# Side chain by side chain: a nanobody against a bacterial glyoxalase-family protein

The target was a bacterial glyoxalase/bleomycin resistance protein/dioxygenase.

Target sequence: MIDHVSIKVKDVEQAKAFYEAALAPLGYVKGIEYPGGMQLLVEGEPGDVWVAPLPEGAEAVPTHLALRAADAAAVAAFYEAALAAGGTDNGAPGPRDYHPGYYAAFVYDPEGNNIEAVIHDWSE

Starting nanobody, numbered sequentially along the chain: EVQLVESGGGLVQPGRSLTLSCAASGFTVSTYASGWYRQAPGKQRELVAAIYDGRTTYADSVKGRFTISRDNAKNSIYLQMNSLRPEDTALYYCAALSIPIFYVYWGQGTQVTVSS

The two are predicted to dock like this:
């Protein structure tokens, strides 16, 4: 299982604001915060998400990260929060044809990373 | 073994000052992102101040009153707390973040009580 992931960004303060708002509906809370980044975690769970600076001279390759939501309401709340925090729409909350029960929303962060909230057991 | 030991807490009257100290061993403080966090009863732990790579950040509630600093010769981090208020009452923790492994070391905490 994932122990932690760092999202490397050019604008750390913008990304800290975006991820704090966007991931709150998924149960993430702010942990460590410092001038060079921020930790987001779900209490008692592994898989911390870190916002960290892209190393000087490095080129970013946009990444896809999907985070599990508790239910469809949390998926929708993630979508609205991420857009309000400066994200760009990449797929409104709804079912997807990938497999039965797939319900997700997608938002680009301000630097083009594709962030998804998903559940796999959705039913009408 | 990495250790962080806080000291300098106590009971003080509103408007007074305290200096918290955090002595580090098992690592060099200048290479870590270091900070002070506090937790009041019934509340979540929150950032007070952090220092990394010559830059600092402060919680809005303490800006202008608190100053974080680092003494590399003593391998220590300090928090100067001026103009203390009752709402500053909390258990204060020193923390250090090991980059690039993203591992957090916590001290045991030192109690600050501001009694009106």

Every structure and outcome here is a computed prediction, and none has been tested by experiment.

## CDR3 and CDR2 around the target's Tyr34

The first round tried Leu97Val in the binder's CDR3, where leucine lay against the target's Tyr34 and Trp50. The takeaway was a large improvement in predicted binding, and this variant became the incumbent, the design to beat. Valine kept the contact with target Trp50 but traded Tyr34 for Ile32. Its shorter, branched side chain probably sat more comfortably on this hydrophobic patch.

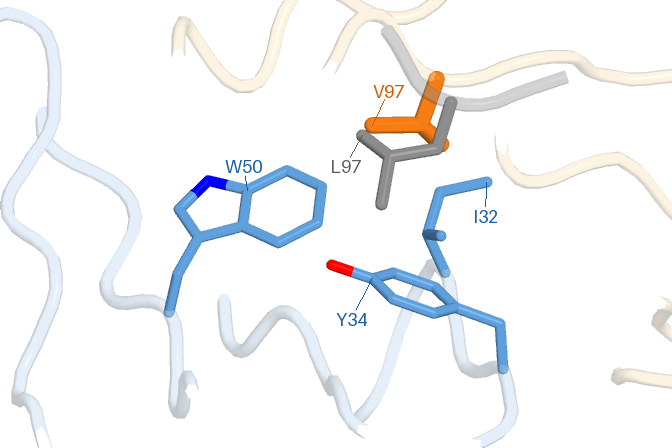
Leu97Val, with the old side chain in gray, the new one in orange, and target Ile32, Tyr34 and Trp50 in blue. Each close-up shows one of several predicted models, with close polar atoms joined by dashes; some don't hold up in repeat predictions, and the text doesn't count them.

Round two moved to CDR2 with Thr57Val, replacing a threonine that rested on the target's Tyr34 and Pro35. Predicted binding was about flat against the incumbent, so the mutation was not kept. Valine touched the same two residues. It resembles threonine with a methyl in place of the hydroxyl, which suggests that the hydroxyl mattered little.

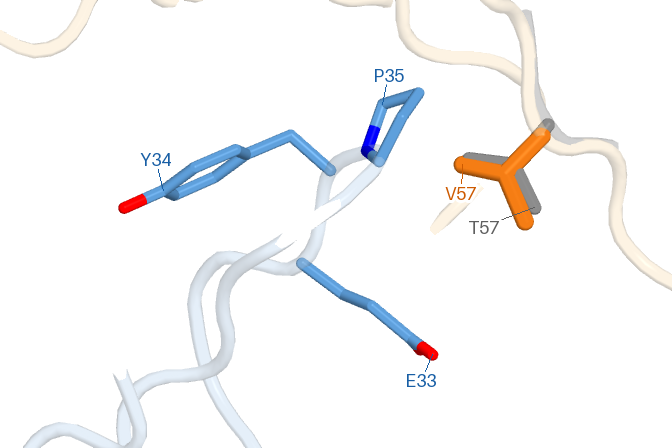
Thr57Val beside target Glu33, Tyr34 and Pro35.

Round three tried Thr57Val + Ser98Asn + Tyr103Arg. The binder's Thr57 touched target Tyr34 and Pro35, while its Ser98 and Tyr103, in CDR3, had no stable contact with the target. In the predictions, the trio appeared to boost binding, and all three mutations entered the incumbent. Val57 kept the same partners and neither Asn98 nor Arg103 settled against the target, so the contacts did not explain the gain. Since Thr57Val alone had been neutral, the benefit probably involved at least one of the other two.

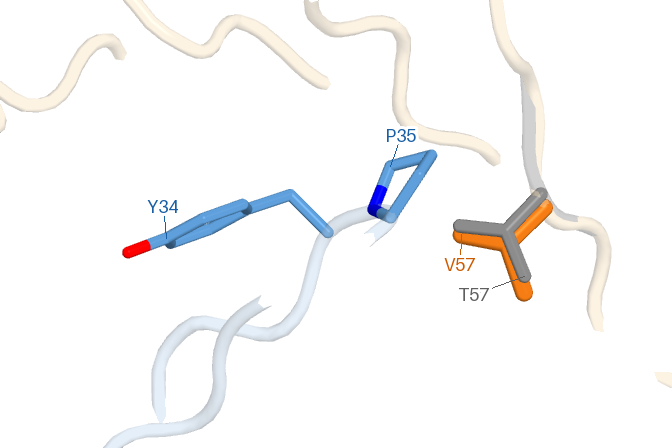
Thr57Val, one of this round's mutations, with target Tyr34 and Pro35.

Round four tested Tyr52Met in CDR2, where the incumbent's tyrosine leaned on the target's Tyr34. The mutation was expected to leave the complex about as strong as before, and the incumbent stayed. Methionine also reached target Tyr34, suggesting that a flexible nonpolar chain could stand in for the ring.

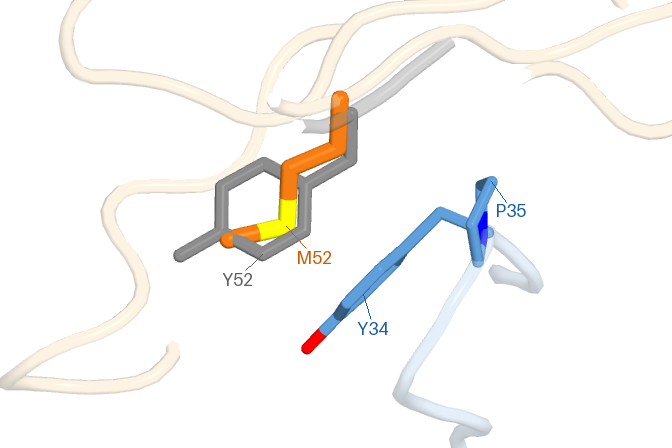
Tyr52Met next to target Tyr34 and Pro35.

In round five, Ala50Leu enlarged a CDR2 alanine that sat against the target's Tyr34. The predicted consequence for complex formation was a large loss, and alanine was retained. Leucine still touched that tyrosine, but the binder's Leu47 lost contact with target Glu33, and its Val57 with target Tyr34. The extra bulk may have wedged the neighboring surfaces apart.

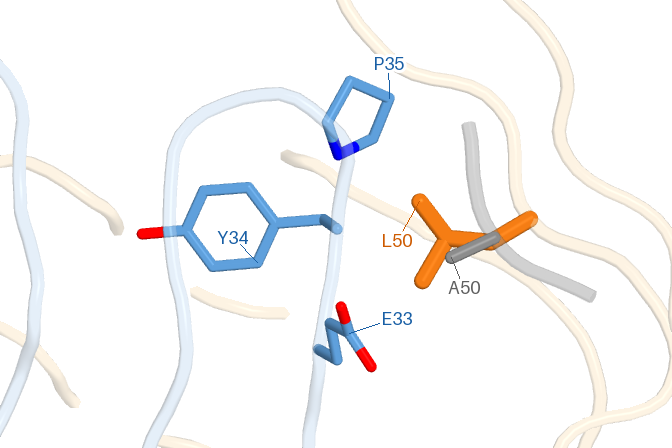
Ala50Leu with target Glu33, Tyr34 and Pro35.

Round six tried Tyr52Phe, removing just the hydroxyl from a binder ring that contacted target Tyr34. Predicted binding held roughly steady, and the incumbent kept its tyrosine. Phenylalanine preserved the contact. Together with the methionine result, this suggested that the position needed nonpolar surface more than any particular chemical group.

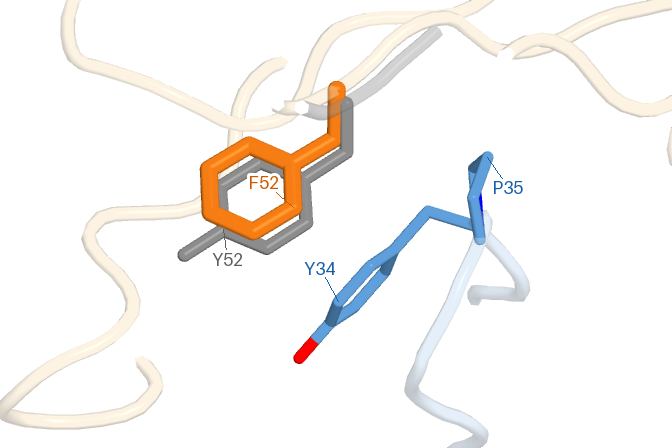
Tyr52Phe alongside target Tyr34 and Pro35.

Round seven brought Val57Trp to the binder valine that spanned target Tyr34 and Pro35. Modelled binding went down relative to the incumbent, and valine stayed. Tryptophan held on to target Pro35 but lost Tyr34, while the binder's Arg55 gained a hydrogen bond to the backbone of that proline. The large ring probably could not fit where threonine and valine had, and the added bond was apparently too little compensation.

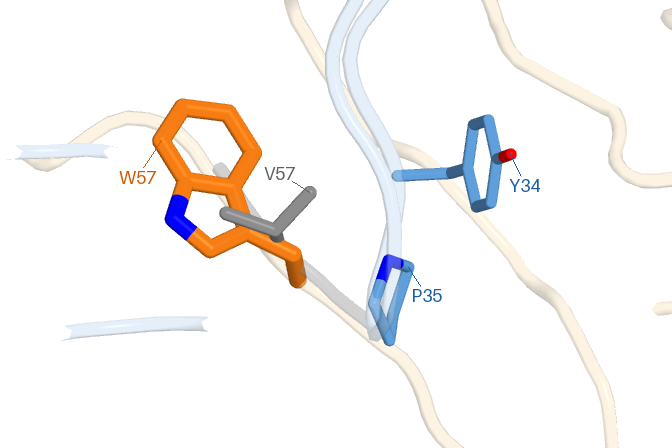
Val57Trp near target Tyr34 and Pro35.

## Along the target's Ile32 to Pro35 stretch

Round eight combined Thr56Tyr + Ala95Trp + Ile101Leu. The binder's Thr56 only grazed target Pro35, its Ala95 only grazed target Ile32, and its Ile101 used its backbone to hydrogen-bond with target His4. The combination appeared to compromise predicted binding severely and was dropped.

Tyr56 remained peripheral, Leu101 kept the backbone bond, and Trp95 now pressed on target Ile32. In the binder's framework, however, Tyr37 lost its hydrogen bond to the backbone of target Glu33, and Leu47 lost contact with the same residue. Added bulk may have lifted the framework away, though no single mutation could be blamed.

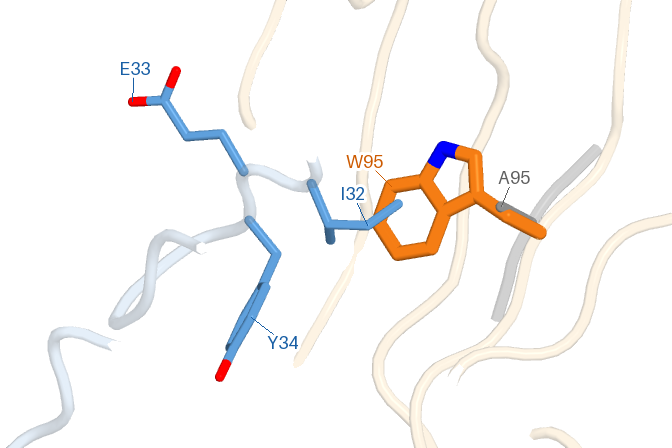
Ala95Trp, one of this round's mutations, with target Ile32, Glu33 and Tyr34.

Round nine tried Ala50Glu, putting a charge where the binder's small methyl group met target Tyr34. The mutation was expected to weaken the complex and was not carried forward. Glutamate touched the target's Glu33 as well as Tyr34, so the added contact brought two acidic residues together. Charge repulsion may have contributed, along with the crowding suspected for leucine.

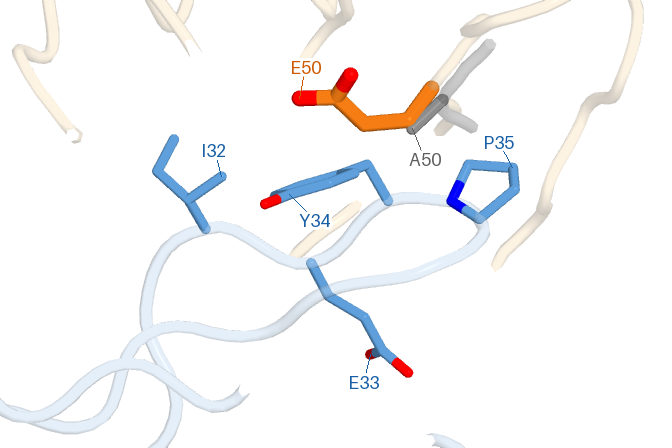
Ala50Glu with target Ile32, Glu33, Tyr34 and Pro35.

In round ten, Ile99Val trimmed one carbon from a CDR3 side chain resting on target Tyr34. The computed effect on complex formation was a gain, and Val99 joined the incumbent. Valine kept the contact, and the binder's nearby Val97 now reached target Tyr34 too. The smaller side chain plausibly let the loop settle more closely around the ring.

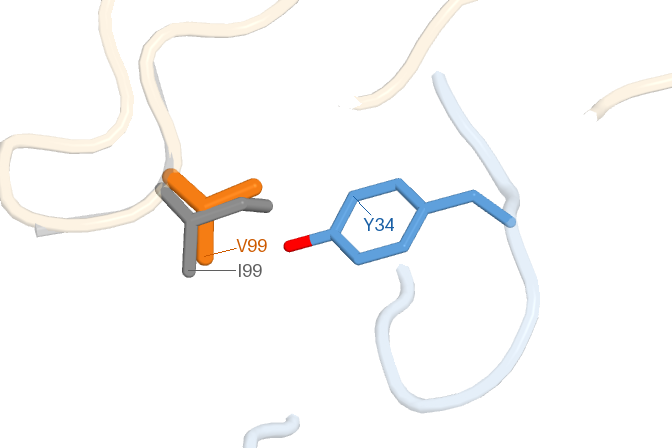
Ile99Val beside target Tyr34.

Round eleven tested Thr56Ala in CDR2, where threonine merely brushed the target's Pro35. The takeaway was that predicted binding held about steady, leaving the incumbent in place. Alanine was just as marginal a contact, although the binder's Tyr52 picked up target Pro35. The threonine side chain probably contributed little to the interface.

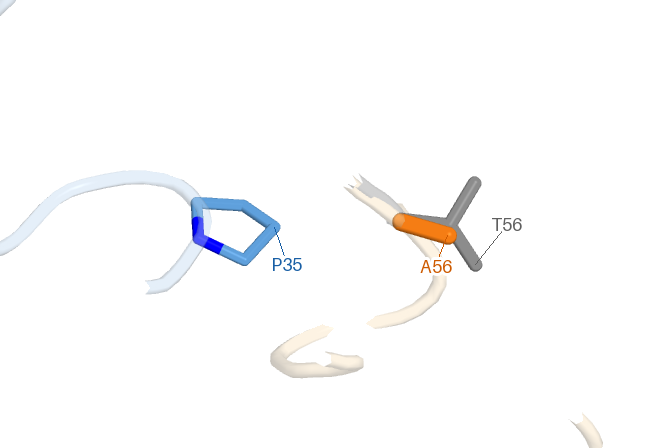
Thr56Ala near target Pro35.

Round twelve applied Ala50Leu to the incumbent that now carried Val99, with the binder's Ala50 still against target Tyr34. Predicted binding fell far below the incumbent's, and alanine stayed. As before, leucine touched the tyrosine while binder Leu47 parted from target Glu33 and binder Val57 from target Tyr34. The repeat strengthened the inference that this spot had very little room.

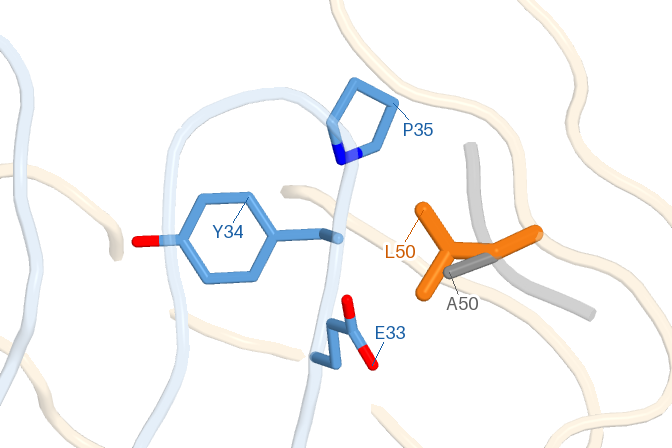
Ala50Leu in the Val99 background, with target Glu33, Tyr34 and Pro35.

## CDR3 across the target's strands

Round thirteen tried Phe102Ala on a binder ring that covered the target's His4, Ser6, Trp50 and Ala52. In the predictions, this appeared to compromise binding, so phenylalanine was kept. Alanine still met target His4 and Trp50 but no longer reached Ser6 or Ala52. This broad patch seemed to call for a side chain large enough to span it.

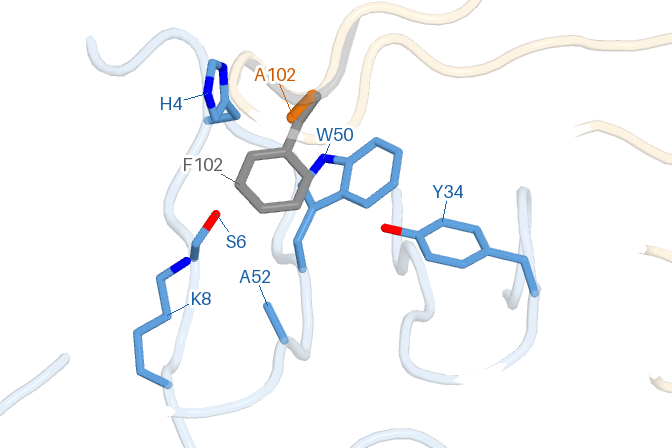
Phe102Ala with target His4, Ser6, Lys8, Tyr34, Trp50 and Ala52.

Round fourteen introduced Val104Tyr, where the binder's valine nestled against target Ile32 and Trp50. The mutation was expected to weaken the complex and was set aside. Tyrosine kept both partners and added target Gln39, while binder Ala95 made firmer contact with target Ile32. The contacts alone did not explain the decline, though a long ring with a polar tip may have been awkward in a space that suited valine.

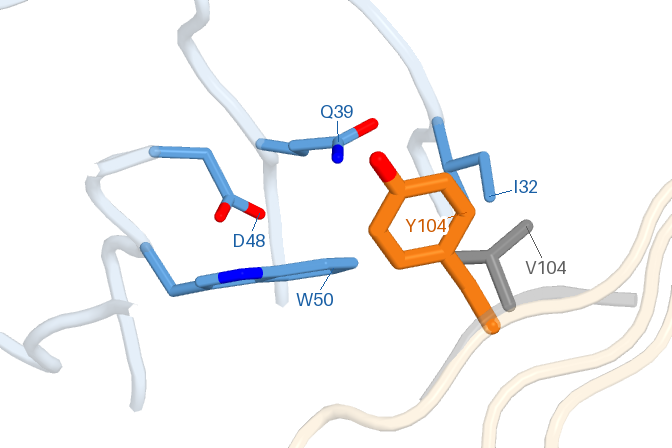
Val104Tyr among target Ile32, Gln39, Asp48 and Trp50.

In round fifteen, Val99Trp replaced a CDR3 valine lying on the target's Tyr34. The modelled result for complex formation was a large loss, and Val99 remained. Despite its size, tryptophan scarcely touched the tyrosine. With valine ahead of isoleucine and far ahead of tryptophan, the position seemed to favor a compact side chain that could tuck in close.

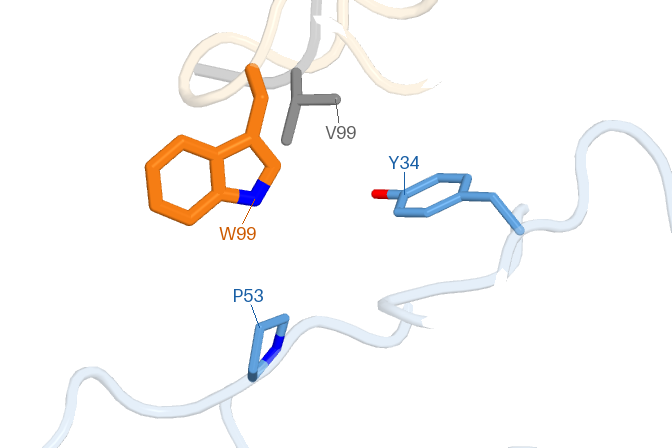
Val99Trp with target Tyr34 and Pro53.

Round sixteen combined Ala95Val + Ile101Tyr + Phe102Met. In the incumbent, Ala95 skimmed target Ile32, Ile101 made its backbone hydrogen bond to target His4, and Phe102 covered target His4, Ser6, Trp50 and Ala52. Predicted binding deteriorated sharply, and none of the three was kept.

Val95 still made only glancing contact and Tyr101 preserved the bond, but Met102 reached just His4 and Trp50 on the target. In the binder's framework, Tyr37 came off target Ile32 and Leu47 came off target Glu33. Both the reduced coverage and the disturbed framework may have mattered, but the mutations' individual effects could not be separated.

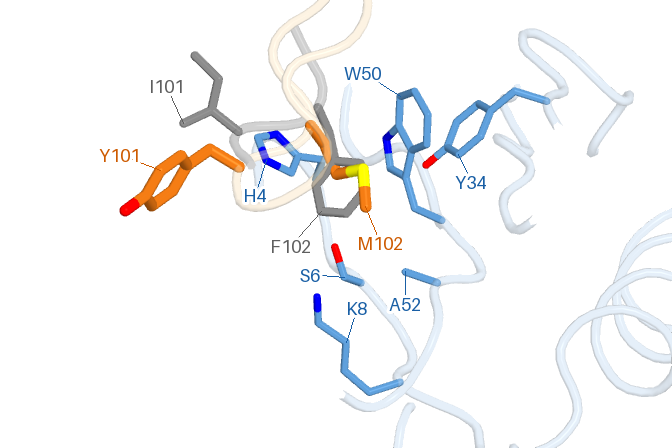
Phe102Met and Ile101Tyr with target His4, Ser6, Lys8, Tyr34, Trp50 and Ala52.

## The interface as a whole

The best variant in the series was the incumbent from round ten, carrying Thr57Val + Leu97Val + Ser98Asn + Ile99Val + Tyr103Arg. Its predicted binding was far better than that of the starting design, and its interface was modelled with confidence.

Final sequence: EVQLVESGGGLVQPGRSLTLSCAASGFTVSTYASGWYRQAPGKQRELVAAIYDGRTVYADSVKGRFTISRDNAKNSIYLQMNSLRPEDTALYYCAAVNVPIFRVYWGQGTQVTVSS

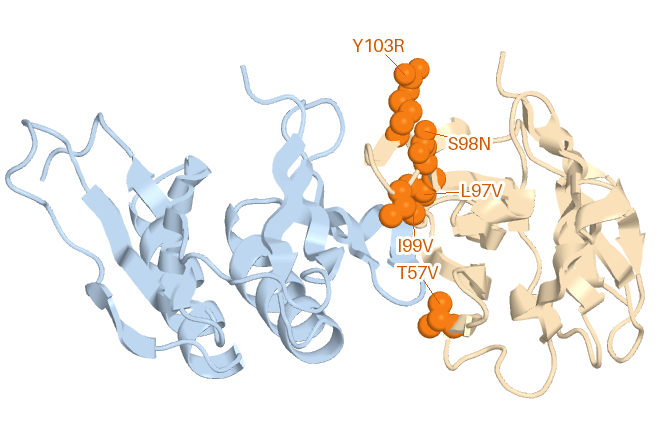
The whole final complex, with the target in pale blue, the binder in pale orange, and side chains that differ from the start as orange spheres.

The predictions favored a close, largely nonpolar fit around the target's Tyr34, which was contacted by the binder's Ala33, Ala50, Tyr52, Val57, Val97 and Val99. Compact side chains did best at several of these binder positions: alanine at 50, valine at 97 and 99, and valine or threonine at 57. Position 52 was more tolerant, accepting tyrosine, phenylalanine or methionine.

The target's Ile32 and Trp50 formed a second hydrophobic patch, met by binder Val97 and Val104, with Trp106 also on the isoleucine. Binder position 102 was where the predictions favored a broad ring, with phenylalanine spanning target His4, Ser6, Trp50 and Ala52. Next to it, the backbone of binder residue 101 bonded to target His4 with every side chain tried. The framework's Tyr37 and Leu47 were never mutated, but most of the steepest predicted losses disturbed the contacts of one or both along target Ile32 and Glu33, so these looked worth preserving.

The changes to avoid, by these predictions, were added bulk at binder positions 50, 57, 99 and 104, a negative charge at 50, and removal of the ring at 102. Extra contacts were no guarantee of improvement. What the predictions favored was small side chains where the fit was tight, an aromatic ring where the surface was broad, and a framework left seated against the target.